Researcher: A glutamate, the only acidic residue at the site, sits beside a patch of methionines and isoleucines on our target, a putative Se/S carrier protein-like domain-containing protein from Clostridia.

The target sequence, possibly a single domain, is: MTYYIIVFKNTYDAMSAEKKLNELKYNFKIMPTPTSITMSCGICVRIDSEDEIKSILNQEILEYKNIYLRENGEYILINE

The starting minibinder, 75 residues long, is: GLEEELRELQEIYNIAAEMAKNPERAEEYEKKLRKRYKKMSAAQRSRLYRFANAPPDILEGQILLKFIESVAKEQ

In silico complex, binder last:
């Protein structure tokens, strides 16, 4: 199973992201941040749609630390 | 509000993370989870379930799901 996660540096950014994604009608879930990802808020956002991830990256609508792809048992950093 | 909800999810996540790191102290952490869970409304418990169930393969989520199921079975 593959999906994307958006990881934040603090709870304020995570809260702001949830509000913004709800307002813009994105399909997302909040979930615990994997412990292997350090220096981050313990709450992250899961998004399954590649098109929605591309939209977030291109429009710069969120303050986030990193975006990862979950694939083959690993979290792969995908943001520049 | 939303800030309080996220803060509570964060604290519950921290307890589950400690359980993962310290399985020999699982009863101690489970007591902390029960105390917080008993204070939750039905809406808060539903949100916790969705939060714990969102990652299919994260240990902390699995710990929380097993906890929720065990409490449900005590009825």

How do they meet?

Modeller: The binder's first helix lies across target M15 and I43. Its third helix reaches that glutamate, E18, and sets binder F51 against target I30, M31, P32 and I43. These structures, like every gain, loss or lack of effect we discuss, are computed rather than measured. Each candidate is built on the best design so far, the parent, and compared with it.

Researcher: Binder Y13 rests against target P32. What does Y13E do?

Modeller: It is predicted to bind far worse, so the parent stays. No reliable pose emerges to show new contacts, but a charged carboxylate is probably a poor substitute for an aromatic ring against proline.

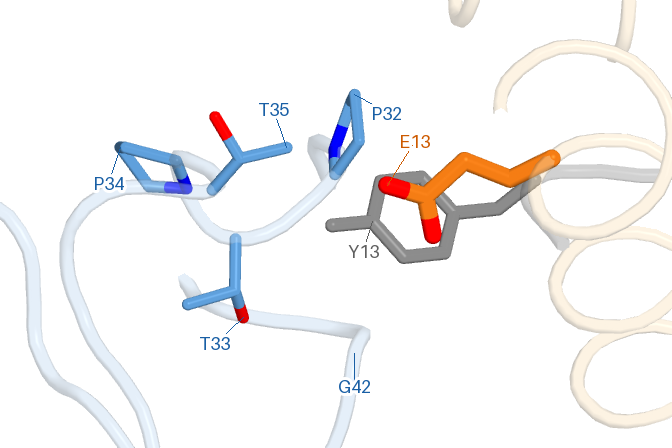
Y13E, with the old side chain in gray, the new in orange, and target residues including P32, T33 and G42 in blue. In every panel, a dashed line is a polar contact in that particular model; the discussion ignores those that don't recur across predictions.

Researcher: I58, in a binder loop, only grazes target M31, P34 and Y75. How about I58E?

Modeller: This candidate is predicted to bind better and becomes the parent. The glutamate finds no lasting partner, though binder P56 gains contact with target M1 and R70. A polar residue may suit this loosely packed position better than a hydrophobic one.

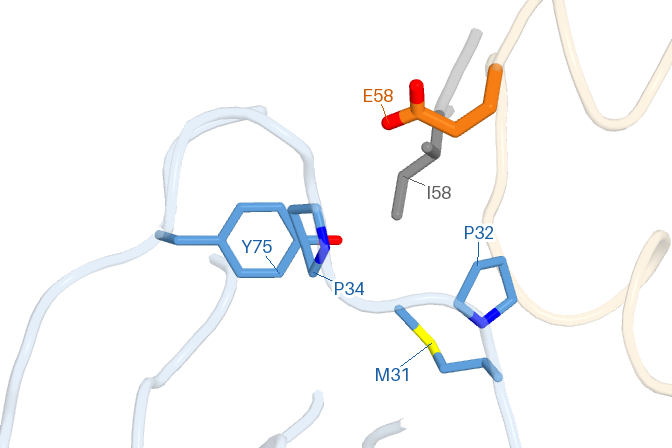
I58E near target M31, P34 and Y75.

Researcher: On the binder's first helix, L6 touches target T11, M15 and I43. What happens with L6Y?

Modeller: The tyrosine version is predicted to bind better, and it is carried forward. Y6 keeps those contacts, reaches target A14 and E18, and hydrogen-bonds to E18. The likely advantage is a ring that covers nonpolar surface while presenting a hydroxyl to the carboxylate.

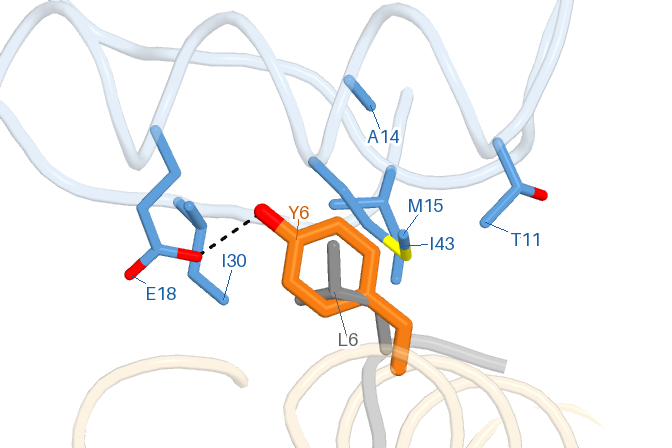
L6Y among target A14, M15, E18 and I43.

Researcher: Nearby, binder L2 leans on target M15 and K19. And L2R?

Modeller: That is predicted to bind worse, so leucine remains. Arginine keeps target M15 and forms a salt bridge with E18, but loses K19. Its charge may sit badly beside that lysine, and E18 already has binder partners.

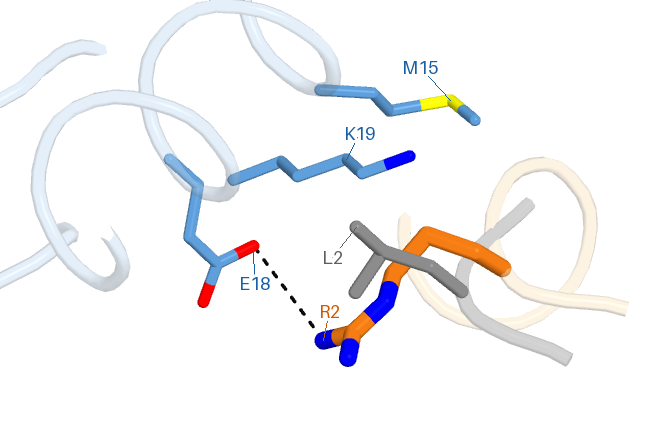
L2R beside target M15, E18 and K19.

Researcher: R47, on the binder's third helix, forms a salt bridge with target E18. How does R47N fare?

Modeller: It is predicted to bind far worse and is dropped. Asparagine makes no stable contact with the target, presumably because it is too short, and it has no charge to pair with the glutamate.

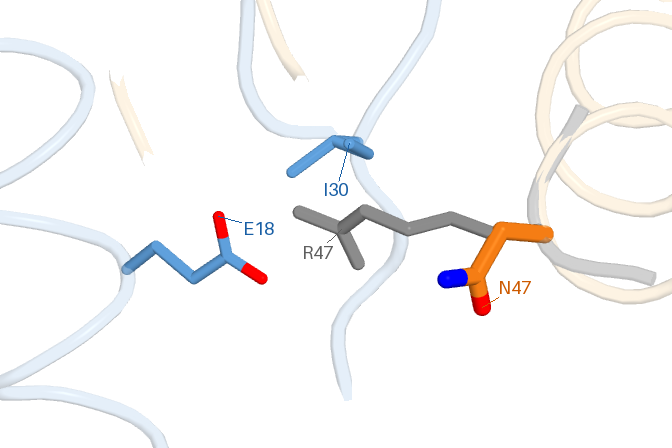
R47N with target E18 and I30.

Researcher: In the binder loop, P56 lies against target Y3. What about P56R?

Modeller: We keep proline, since the candidate is predicted to bind worse. Arginine finds no steady partner. Binder D57 gains a hydrogen bond to target Y3, and binder E58 links to target R70 and Y75, but these apparently fail to make up for proline's packing or rigidity.

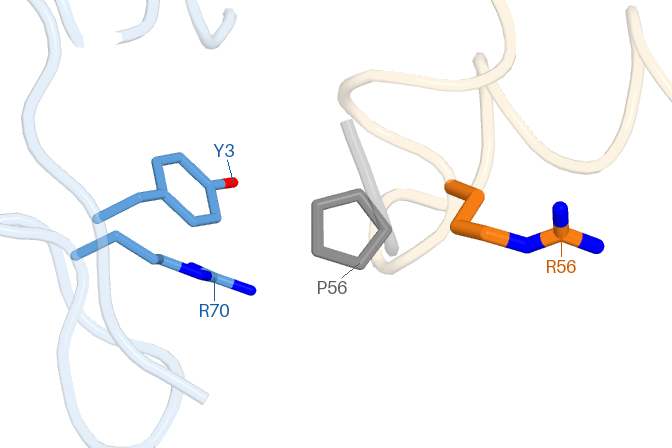
P56R near target Y3 and R70.

Researcher: Binder A54 ends the third helix, touching target K29 and M31, with a backbone hydrogen bond to target R46. What does A54Y give?

Modeller: A design predicted to bind worse, which is set aside. Tyrosine retains the backbone bond and target K29 but loses M31, suggesting that the ring cannot settle where the methyl group fits.

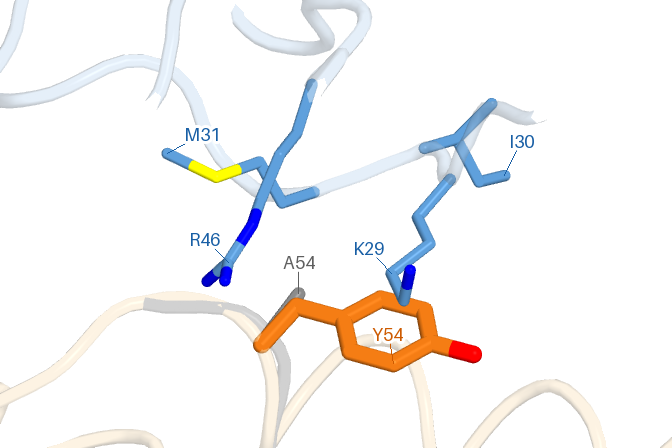
A54Y beside target K29, M31 and R46.

Researcher: Binder Y6 contacts target T11, A14, M15 and I43 and hydrogen-bonds to E18. What about Y6F?

Modeller: With phenylalanine the binder is predicted to bind worse, so tyrosine stays. The ring keeps its neighbours and even adds target I30, but the hydrogen bond is gone. Since only the hydroxyl differs, that bond probably contributes.

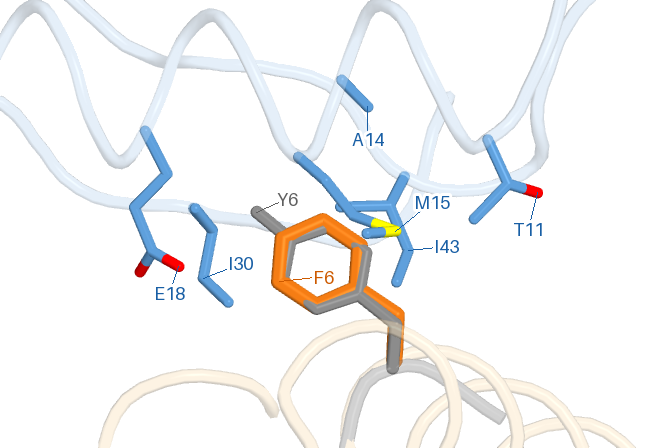
Y6F among target M15, E18, I30 and I43.

Researcher: Back at binder A54, against target K29 and M31, how does A54E do?

Modeller: It is predicted to bind far worse, and alanine is retained. The pose is too uncertain to read. Target K29 might look like an inviting charge partner, but this result and the tyrosine one together suggest there is room only for something small.

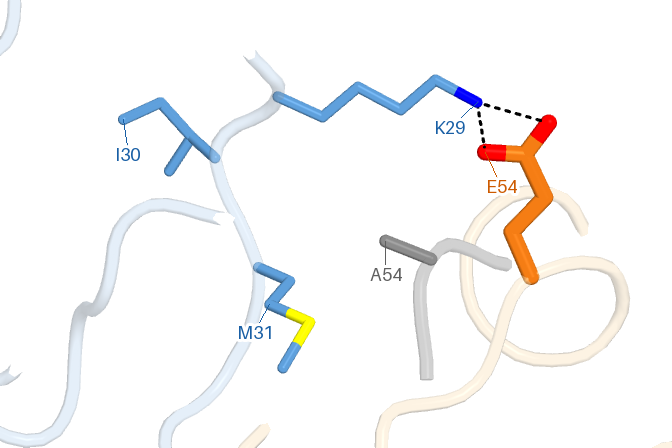
A54E near target K29, I30 and M31.

Researcher: And R47H, at the binder arginine that pairs with target E18?

Modeller: That candidate is predicted to bind far worse, leaving the parent in place. Histidine, like asparagine, holds no lasting contact. It is shorter than arginine and mostly neutral, so reach and positive charge seem to be what is missing.

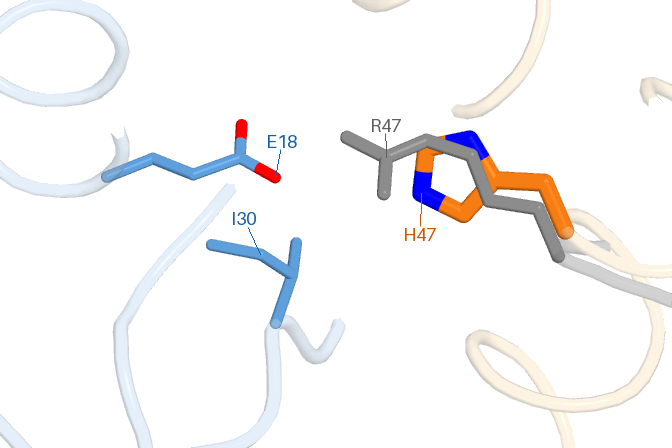
R47H with target E18 and I30.

Researcher: Binder P55 sits in the loop against target M31 and P32, while V71, on the binder's fourth helix, has no regular target contact. What about P55A+V71A?

Modeller: The pair is predicted to bind better, and both replacements join the parent. A55 touches only target M31, and A71 stays out of contact. Binder Q10 and Y13 gain hydrogen bonds to the backbones of target G42 and T33, respectively. Q10 also trades target I43 for T11, while binder Y6 loses target T11 and binder P56 loses target Y3. A more flexible loop might let the binder resettle, but neither replacement can be credited alone.

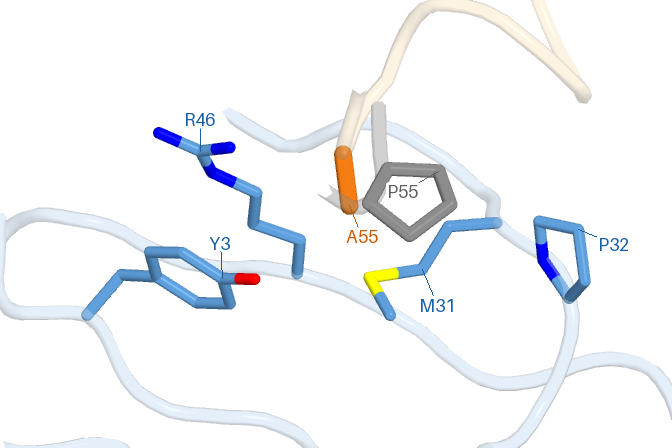
P55A near target Y3, M31, P32 and R46.

Researcher: In the first helix, binder E3 touches target M15, and binder Q10 meets target T11 and bonds to the G42 backbone. How does E3K+Q10V compare?

Modeller: It is predicted to bind far worse, so neither is kept. K3 still touches target M15, while V10 contacts target I43 instead of T11 and G42. Valine's side chain cannot hydrogen-bond, a plausible cause, although the charge reversal at binder position 3 may also matter.

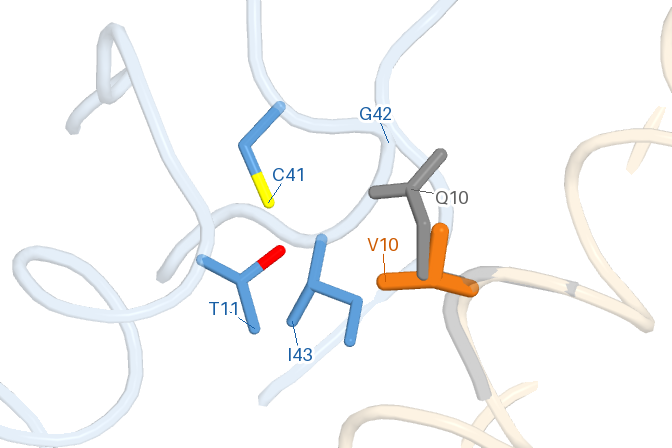
Q10V beside target T11, G42 and I43.

Researcher: Binder E8 and A43, in the first and third helices, have no persistent target contacts. What does E8T+A43S change?

Modeller: Predicted binding is about the same, and the parent stands. Neither new side chain engages the target, which probably explains the indifference.

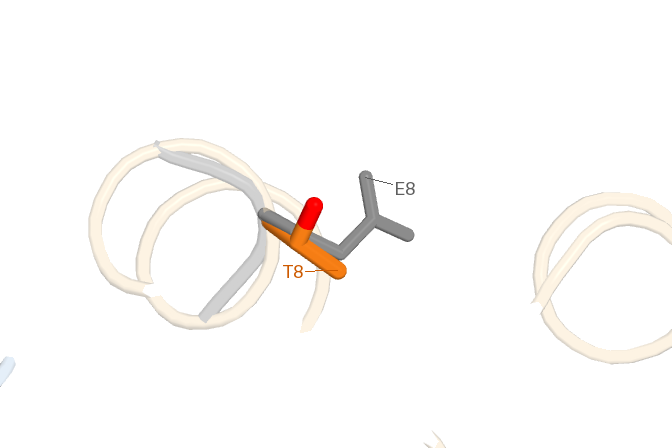
E8T, with no target residue close enough to draw.

Researcher: Binder Y6 now touches target A14, M15 and I43 and still bonds to E18. What if Y6L restores the original residue?

Modeller: The reversal is predicted to bind far worse, so Y6 remains. Leucine reaches only target M15 and I43. Binder Q10 also loses target T11, and binder E60 loses target P34. Alongside the phenylalanine result, this suggests that ring and hydroxyl both help, though the parents differ.

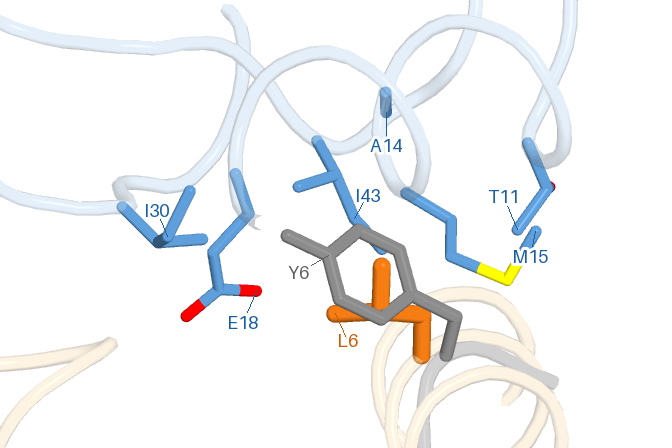
Y6L among target A14, M15, E18 and I43.

Researcher: What about L2R+Q10V? Binder L2 lies against target M15 and K19, and binder Q10 engages target T11 and G42.

Modeller: This combination is predicted to bind far worse and is discarded. R2 again exchanges target K19 for a salt bridge to E18, and V10 touches target G42 without a hydrogen bond. Among other shifts, binder Y13 loses its bond to target T33, and binder L9 leaves target I43. Both candidates containing Q10V fall sharply, which casts suspicion on it, but it never appears alone, and L2R is unfavorable by itself in an earlier parent.

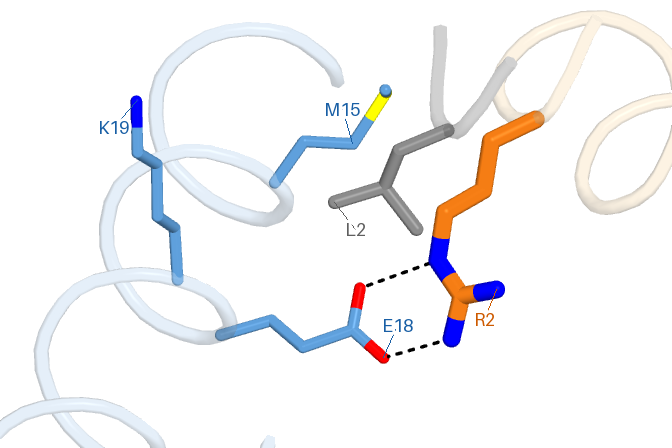
L2R with target M15, E18 and K19.

Researcher: Binder Y13 covers target P32, T33 and G42 and bonds to the T33 backbone, while binder A55 touches target M31. How does Y13L+A55D fare?

Modeller: The parent holds, as this pair is predicted to bind worse. L13 keeps target P32 and G42 but loses T33. D55 keeps target M31 and adds hydrogen bonds to Y3 and Y75, and binder D57 pairs with target R70. However, binder Q10 loses target T11 and G42, and binder L9 loses target I43. Losses along the first helix may outweigh gains in the loop, though the replacements cannot be judged separately.

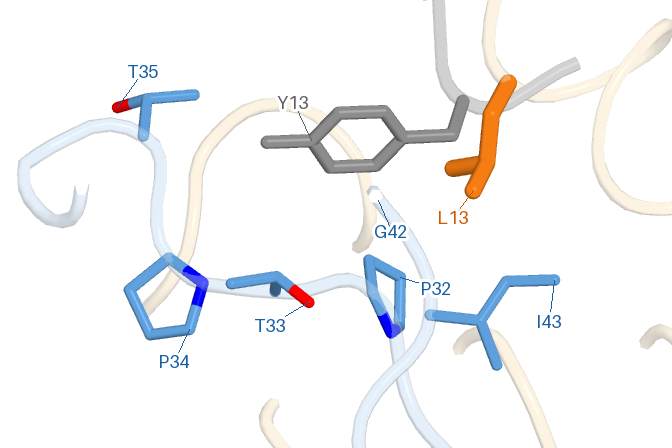
Y13L near target P32, T33, G42 and I43.

Researcher: Which design comes out best overall?

Modeller: The one carrying L6Y+P55A+I58E+V71A. It is predicted to bind far better than the start, with a confidently modelled interface.

Its sequence is: GLEEEYRELQEIYNIAAEMAKNPERAEEYEKKLRKRYKKMSAAQRSRLYRFANAAPDELEGQILLKFIESAAKEQ

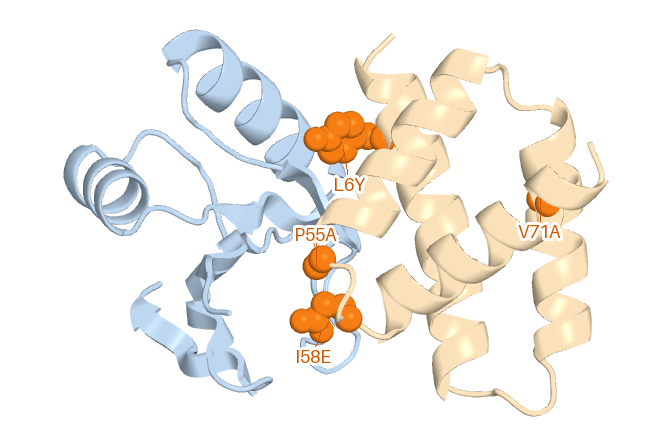
The final complex, with the target pale blue, the binder pale orange, and side chains that differ from the start as orange spheres.

Researcher: So what does this target want from a binder?

Modeller: The predictions favor meeting target E18 with a long, positive arginine at binder position 47 and a tyrosine at 6, whose ring also covers target A14, M15 and I43. Along the binder's first helix they favor leucine at 2 and, less certainly, glutamine at 10 and tyrosine at 13 as hydrogen-bond partners for the target backbone.

Beside target M31, they favor a small alanine at binder 54, while alanine at 55 has support only together with V71A. Glutamate suits binder 58, which in the final model reaches target Y3, R70 and Y75. Binder F51 covers the hydrophobic patch and binder E60 hydrogen-bonds to target T35, though no replacement tests either.

The changes to avoid in the binder, going by the predictions, are shorter neutral residues at 47, bulk or charge at 54, glutamate at 13, arginine at 2 or 56, and loss of the hydroxyl at 6. A new salt bridge or hydrogen bond need not repay the packing it displaces.